Designing a nanobody against a putative pterin-4-alpha-carbinolamine dehydratase

The starting design is a 122-residue nanobody (VHH) with no reliably predicted position on its target, a putative pterin-4-alpha-carbinolamine dehydratase. All structures here, and the binding effects judged from them, are computed rather than measured.

Target sequence: MDLIHKTCKACEGGTPPLLEREVLEYMKELPEEWQVLDGKKLVKEFLFKDFLRAMAFVDMVADVAESEGHHPDIHIHYNKVQIELMTHAIGGLSENDFIVAAKIGQIQGGLMK

Starting nanobody: QVQLVESGGGLVQPGGSLRLSCAASGFSIGKYFMTWVRQAPGKGPEWIADIDVAGNTDRDDSTKGRFTISRDNAKNTLYLQMTSLKPEDTALYYCTAYLVDEYYGKLLSSYRGPGTQVTVSS

Computed backbone of the complex, before any changes:
Amino acid sequence: MDLIHKTCKACEGGTPPLLEREVLEYMKELPEEWQVLDGKKLVKEFLFKDFLRAMAFVDMVADVAESEGHHPDIHIHYNKVQIELMTHAIGGLSENDFIVAAKIGQIQGGLMK
Amino acid sequence: QVQLVESGGGLVQPGGSLRLSCAASGFSIGKYFMTWVRQAPGKGPEWIADIDVAGNTDRDDSTKGRFTISRDNAKNTLYLQMTSLKPEDTALYYCTAYLVDEYYGKLLSSYRGPGTQVTVSS
């Protein structure tokens, strides 16, 4: 799979969430440290040197979310940002969650240390 | 009014060098946290380097020391020196600026330029 080159698609009612084995395959495409909680949420915490860098990261996450039409829950605790992804319309994970996670991962690098 | 304008992009062969400029008007860059960001078509934004108010810099390990951020407060201009360029460096490069009030946890202002295209190709 090449997630960073895909775009999110609307999830219509009746679309089933990804199966556990499908989730495991998508997880191989993400940087380590992404975790799946309860089979329904994709979660990662990002740590920054200071508040300014955390806010700049959140700004870029917002750009990805708006471009894809698929928005994470964002929790900001000073220099820590927790990103949570889920597809509420289906009550679980979809390919969109992984697409957005992969694109958020491209923001990272040494600037988050 | 207030703006950031990038320049210095273009077509370059692998192994080449470019110096990008980000000229600011309407505000003094020395008071801002500033970054360089790149974005290739269909990909998410990628943070390249930043410089804080005190002049301390950081850069992304993925560029393996090939890119260096700097600024000249007298010219009100931010720079990105790029060397040993590779095809995967092809992207739109833009600068950002942030001013926060850390005491109240408030973003006071932020700016983003329209970007300058860098294309690395044989």
């Amino acid at each position: 799979m090449d997630l960073i080159h895909k775009t999110c698609k609307a999830c219509e009612g009746g679309t089933p969430p990804l199966l556990e084995r499908e989730v495991l395959e998508y997880m191989k495409e993400l940087p380590e440290e992404w975790q799946v909680l309860d089979g329904k949420k994709l979660v990662k915490e990002f740590l920054f040197k200071d508040f300014l860098r955390a806010m700049a990261f959140v700004d870029m996450v917002a750009d990805v979310a708006e471009s894809e039409g698929h928005h994470p829950d964002i929790h900001i605790h000073y220099n820590k940002v927790q990103i949570e992804l889920m597809t509420h319309a289906i009550g679980g994970l979809s390919e969109n969650d992984f697409i957005v996670a992969a694109k958020i991962g491209q923001i990272q690098g040494g600037l988050m240390k | 009014q207030v703006q950031l304008v990038e320049s210095g992009g273009g077509l370059v062969q692998p192994g080449g060098s470019l110096r990008l400029s980000c000229a600011a008007s309407g505000f003094s860059i020395g008071k801002y946290f500033m970054t360089w960001v790149r974005q290739a078509p269909g990909k998410g934004p990628e943070w390249i380097a930043d410089i804080d108010v005190a002049g301390n810099t950081d850069r992304d390990d993925s560029t393996k020391g090939r890119f260096t951020i700097s600024r000249d407060n007298a010219k009100n201009t931010l720079y990105l020196q790029m060397t040993s360029l590779k095809p995967e460096d092809t992207a739109l490069y833009y600068c950002t600026a942030y001013l926060v009030d850390e005491y109240y946890g408030k973003l006071l202002s932020s700016y983003r330029g329209p970007g300058t295209q860098v294309t690395v190709s044989s």

Numbering is sequential along each chain, not by an antibody scheme. Each step makes two substitutions in the reference, the best nanobody so far, so its outcome belongs to the pair.

Step 1, F33Q in CDR1 with R59W in CDR2, is a predicted loss for binding. One aromatic ring becomes an amide, and another replaces a positive charge. Neither design settles on the target, so contacts cannot explain the result.

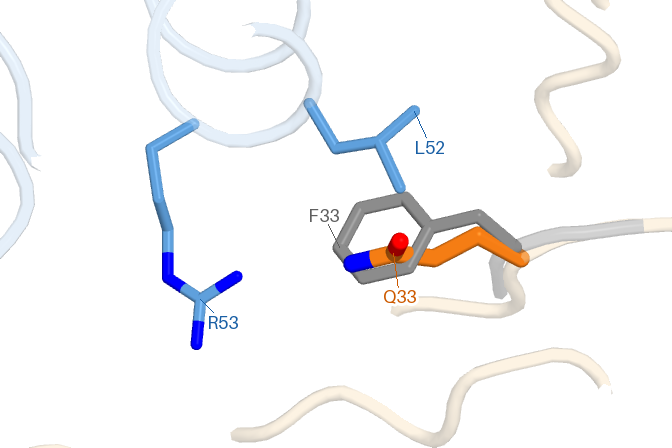
F33Q near target Leu52 and Arg53, with the old binder overlaid on the new pose, the old side chain gray, the new one orange and target residues blue. Here and below, any dashes link polar atoms that lie close in one sampled model; the text goes by what most predictions agree on, which may be fewer bonds.

Step 2 pairs F33Q with V100I in CDR3, and I'd call it a loser for predicted binding. Isoleucine adds just one carbon to valine, and the placement stays uncertain.

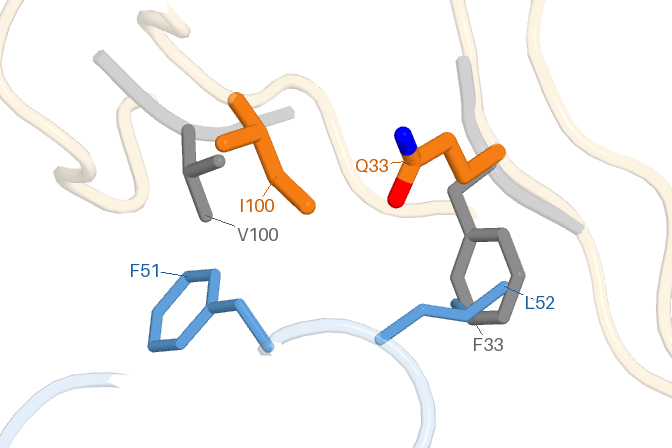
F33Q and V100I near target Phe51 and Leu52, old binder overlaid on the new pose.

For step 3, F33V with V100Y, the direction of predicted binding is downward. Removing a ring from CDR1 and adding one to CDR3 yields no dependable interface.

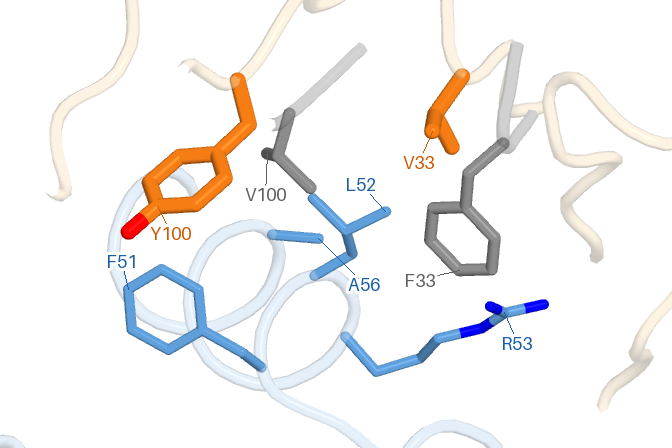
F33V and V100Y with target Phe51, Leu52, Arg53 and Ala56.

If step 4, F33Q with D50E in CDR2, is tested, it is expected to come out behind the reference. Glutamate carries the same charge on a longer arm, and the complex remains ill-defined.

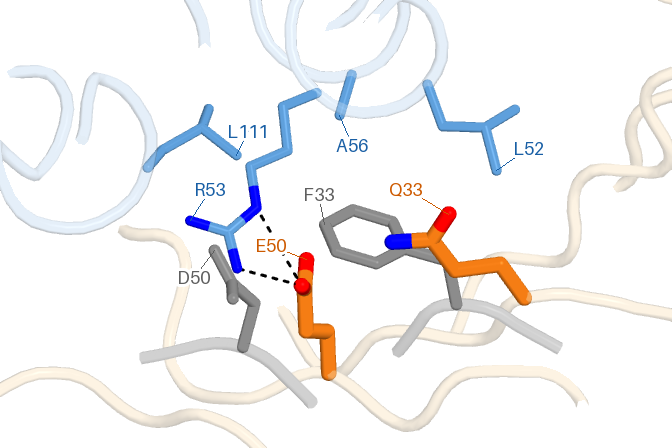
F33Q and D50E with target Leu52, Arg53, Ala56 and Leu111.

Following R59K and G105P in step 5, the complex is predicted to be less stable. Lysine preserves the CDR2 charge, while proline restricts the CDR3 backbone. There are no trustworthy contacts to interpret.

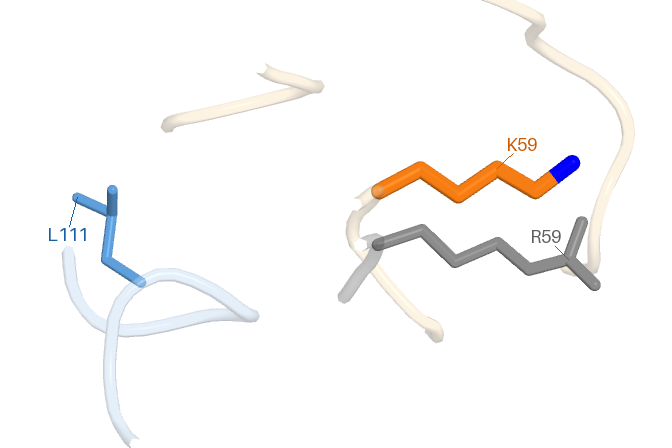
R59K near target Leu111.

The step 6 variant, D58W in CDR2 with Y98N in CDR3, is a weaker predicted binder. An acid becomes a bulky ring and a tyrosine becomes a small amide, without settling the nanobody.

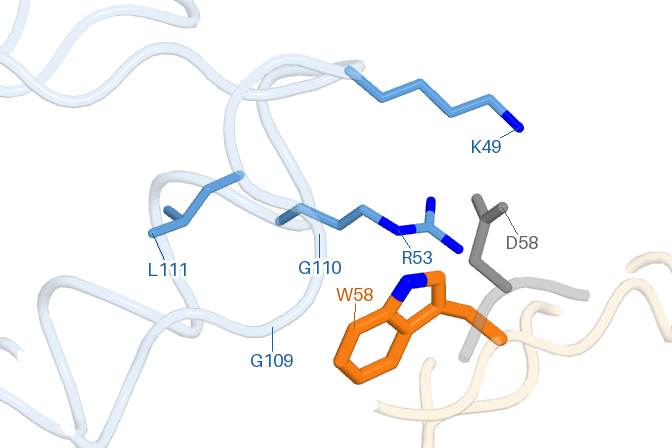
D58W with target Lys49, Arg53 and Gly109 to Leu111.

Step 7, D50N with G105P, is a loss for modelled binding. It neutralizes a CDR2 acid and again stiffens CDR3, leaving the placement unresolved.

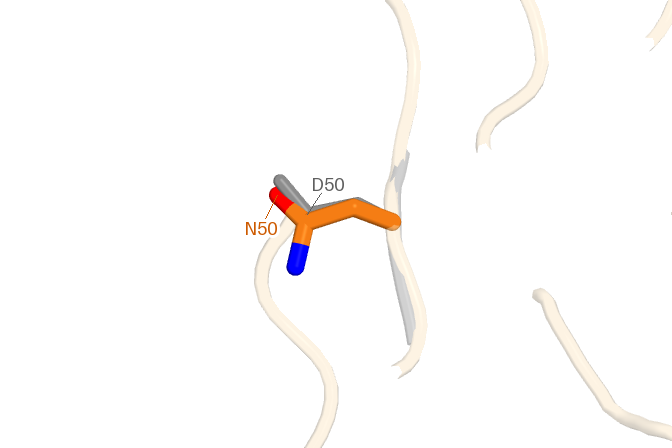
D50N, old binder overlaid on the new pose, with no target residue near enough to draw.

Step 8 combines F33D and D50F, which I'd call a predicted loser. The ring and the acid trade places, and no clear interface emerges.

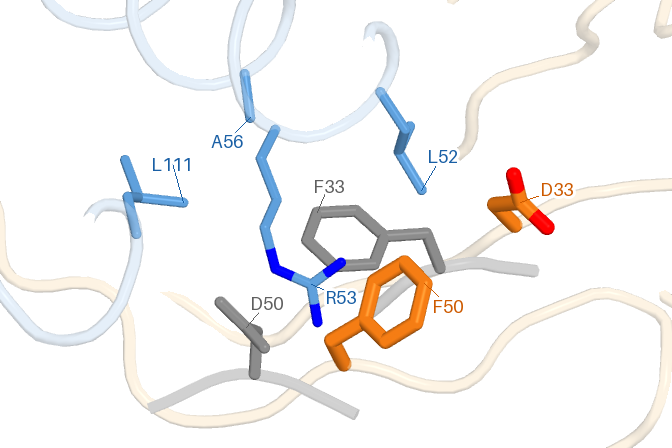
F33D and D50F with target Leu52, Arg53, Ala56 and Leu111.

With D52N and D58I in step 9, computed binding moves downward. Removing two negative charges from CDR2 still gives no reliable contacts.

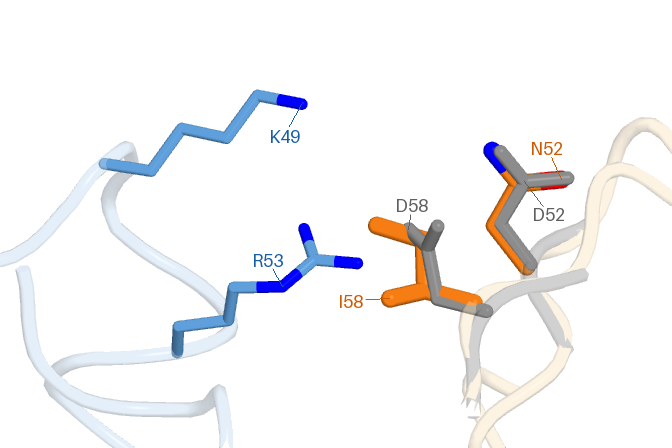
D52N and D58I near target Lys49 and Arg53, old binder overlaid on the new pose.

If tested, step 10, F33Y with E102V in CDR3, is expected to come out level with the reference. Its position is also uncertain. Every pair that removed the ring at binder position 33 fell behind, whereas this one keeps a ring and holds level, which hints at an aromatic preference. The starting design remains the reference.

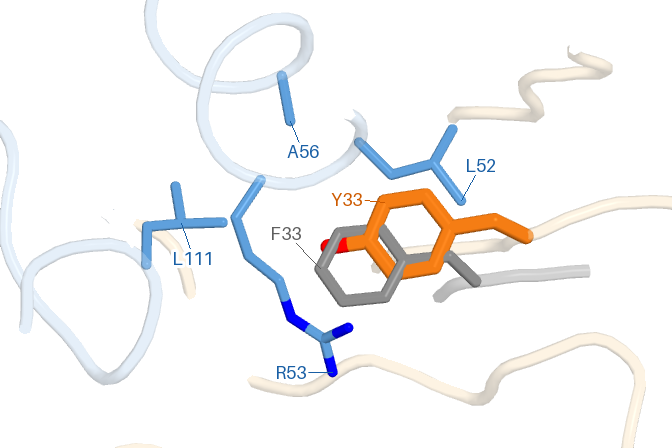
F33Y with target Leu52, Arg53, Ala56 and Leu111.

Following D58F and S110R in step 11, the modelled complex is more stable, and the nanobody now takes a definite position. In CDR3, Arg110 lies against the target's helical Asp59 and forms a salt bridge with it, which a short, neutral serine could not do. In CDR2, Phe58 only grazes target Gly110. The salt bridge is a plausible anchor, although either substitution could be responsible. Both are carried forward.

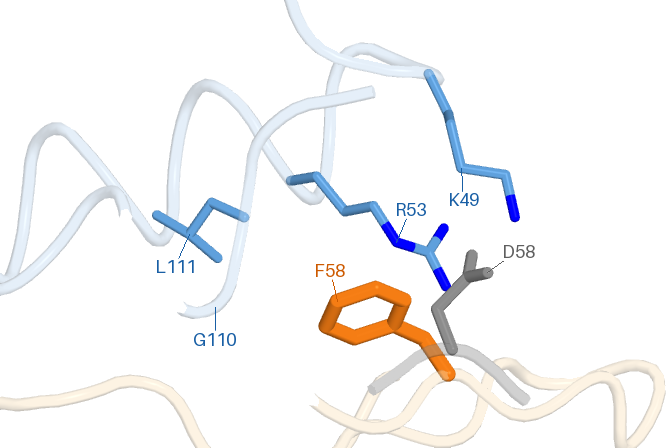
D58F with target Lys49, Arg53, Gly110 and Leu111.

As a variant of this reference, step 12, F58L with D101I, is a far weaker predicted binder. Beforehand, binder Phe58 brushes target Gly110, and Asp101 in CDR3 just reaches target Phe51. Afterwards, the defined placement is gone. Such light contacts do not explain so large a drop, and the pair is discarded.

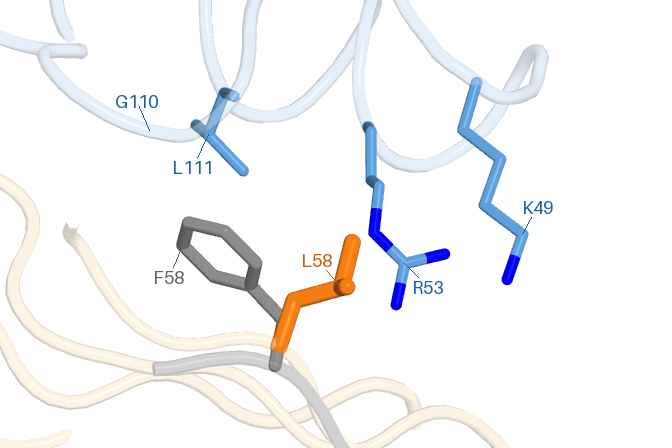
F58L with target Lys49, Arg53, Gly110 and Leu111.

Step 13, Y98W with V100I, is a large loss for predicted binding. In the reference, binder Tyr98 rests against target Ala56 and Asp59 and hydrogen-bonds to the latter, while binder Val100 meets target Phe51 and Leu52. With both side chains enlarged, the nanobody can no longer be placed reliably, perhaps because there is little spare room against the helix. The reference stands.

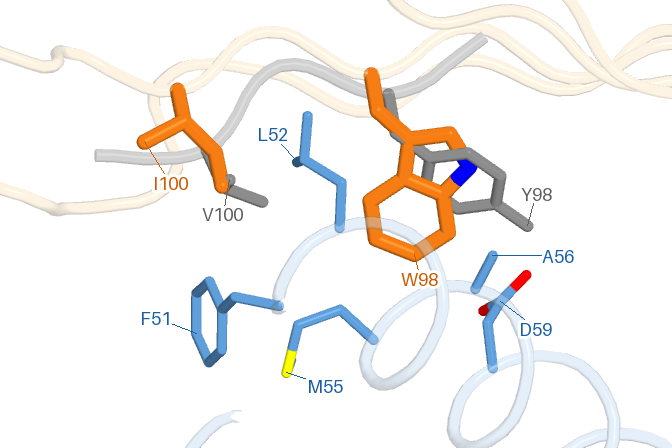
Y98W and V100I with target Phe51, Leu52, Met55, Ala56 and Asp59.

Step 14 makes Y98R and V100E, and I'd call it a loser for computed binding. Binder Arg98 replaces tyrosine's contacts with a salt bridge to target Asp59 and contact with Met55. Binder Glu100 keeps target Leu52 but loses Phe51. Elsewhere, binder Asp60 gains target Gly109, and binder Phe33 leaves target Leu52. The cost of putting charges beside hydrophobic residues probably outweighs the new salt bridge. Neither substitution is kept.

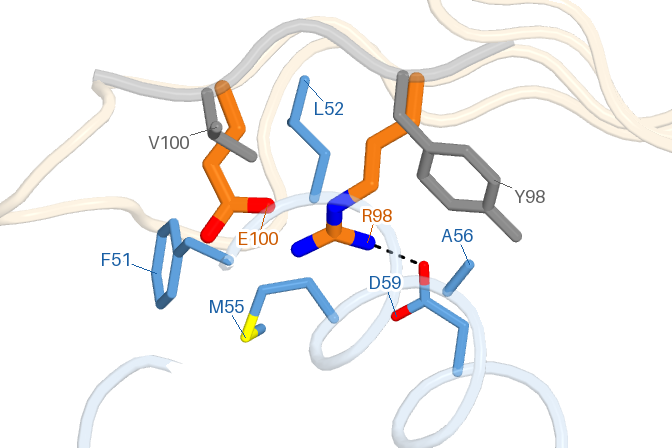
Y98R and V100E with target Phe51, Leu52, Met55, Ala56 and Asp59.

For step 15, E102Y with G105L in CDR3, the direction of predicted binding is upward. Binder Glu102 only skims target Phe51, Leu52 and Tyr78, whereas Tyr102 sits against Phe51. Binder Gly105 scarcely reaches Phe51, whereas Leu105 engages both that ring and Tyr78 in a target loop. Binder Val100 also gains target Met55. An aromatic and an aliphatic side chain likely cover this hydrophobic patch better than an acid and a glycine can. Both join the reference.

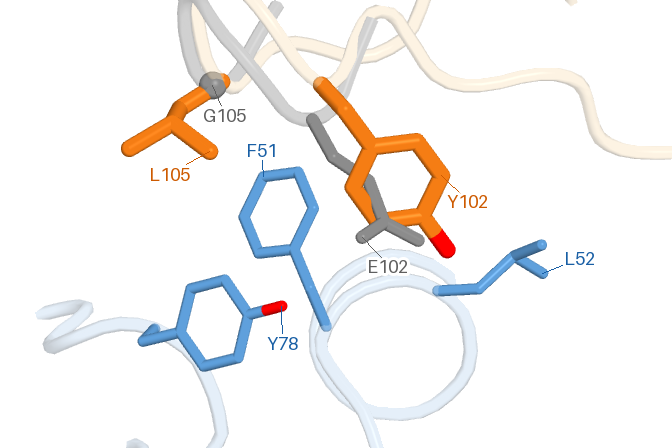
E102Y and G105L with target Phe51, Leu52 and Tyr78.

If step 16, Y98L with S109E, is tested, it is expected to come out ahead of the reference. Binder Leu98 stays against target Asp59 but gives up the hydrogen bond and the contact with Ala56. Binder position 109, also in CDR3, makes no lasting target contact as either serine or glutamate.

The new contacts appear in the framework. Binder Pro45 and Trp47 form backbone-to-backbone hydrogen bonds with target Gln108, and binder Glu46 lies against it. Meanwhile, binder Phe33 loses target Arg53, binder Lys43 loses target His5, and binder Gly42 loses its backbone hydrogen bond to target Lys103. A smaller residue at 98 may let the nanobody reseat itself, though a role for Glu109 cannot be excluded. Both are kept.

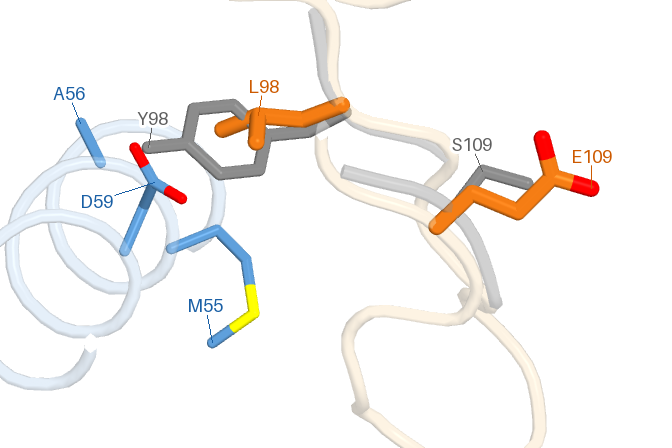
Y98L and S109E with target Met55, Ala56 and Asp59, old binder overlaid on the new pose.

The best design overall carries D58F, Y98L, E102Y, G105L, S109E and S110R. It is predicted to bind far better than the start, and its interface is modelled with confidence.

Final nanobody: QVQLVESGGGLVQPGGSLRLSCAASGFSIGKYFMTWVRQAPGKGPEWIADIDVAGNTFRDDSTKGRFTISRDNAKNTLYLQMTSLKPEDTALYYCTALLVDYYYLKLLERYRGPGTQVTVSS

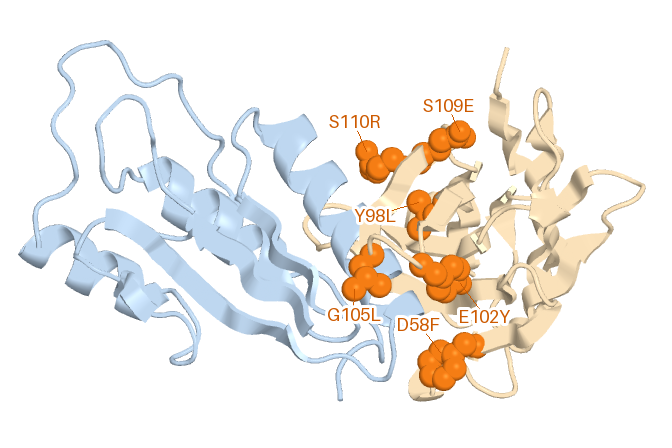
The whole final complex, target pale blue and binder pale orange, with side chains that differ from the start as orange spheres.

The predictions favor hydrophobic and aromatic CDR3 side chains over the target's nonpolar patch. Binder Val100, Tyr102 and Leu105 surround target Phe51 and reach Met55, Leu52 and Tyr78, respectively. Further along the helix, binder Leu107 covers target Met55, Val58 and Asp59, and binder Leu98 also meets Asp59. This acidic stretch suits long, positive side chains: binder Arg110 forms salt bridges with target Asp59 and Asp63, and framework Arg112 with Asp63.

In the other CDRs, they favor rings and an acid. Binder Phe33 meets target Leu52, binder Phe58 now lies along target Lys49 and Arg53, and binder Asp50 pairs with Arg53. The framework contributes too, with Val37 and Trp47 against target Met60 and the backbone of Pro45 and Trp47 bonded to the target loop at Gln108.

The predictions argue against a larger or charged residue at binder positions 98 and 100, loss of the rings at 33 and 58, replacement of Asp50 or Asp101, and proline at 105. Each warning is tentative, because it rests on paired substitutions, often in designs whose position on the target is uncertain.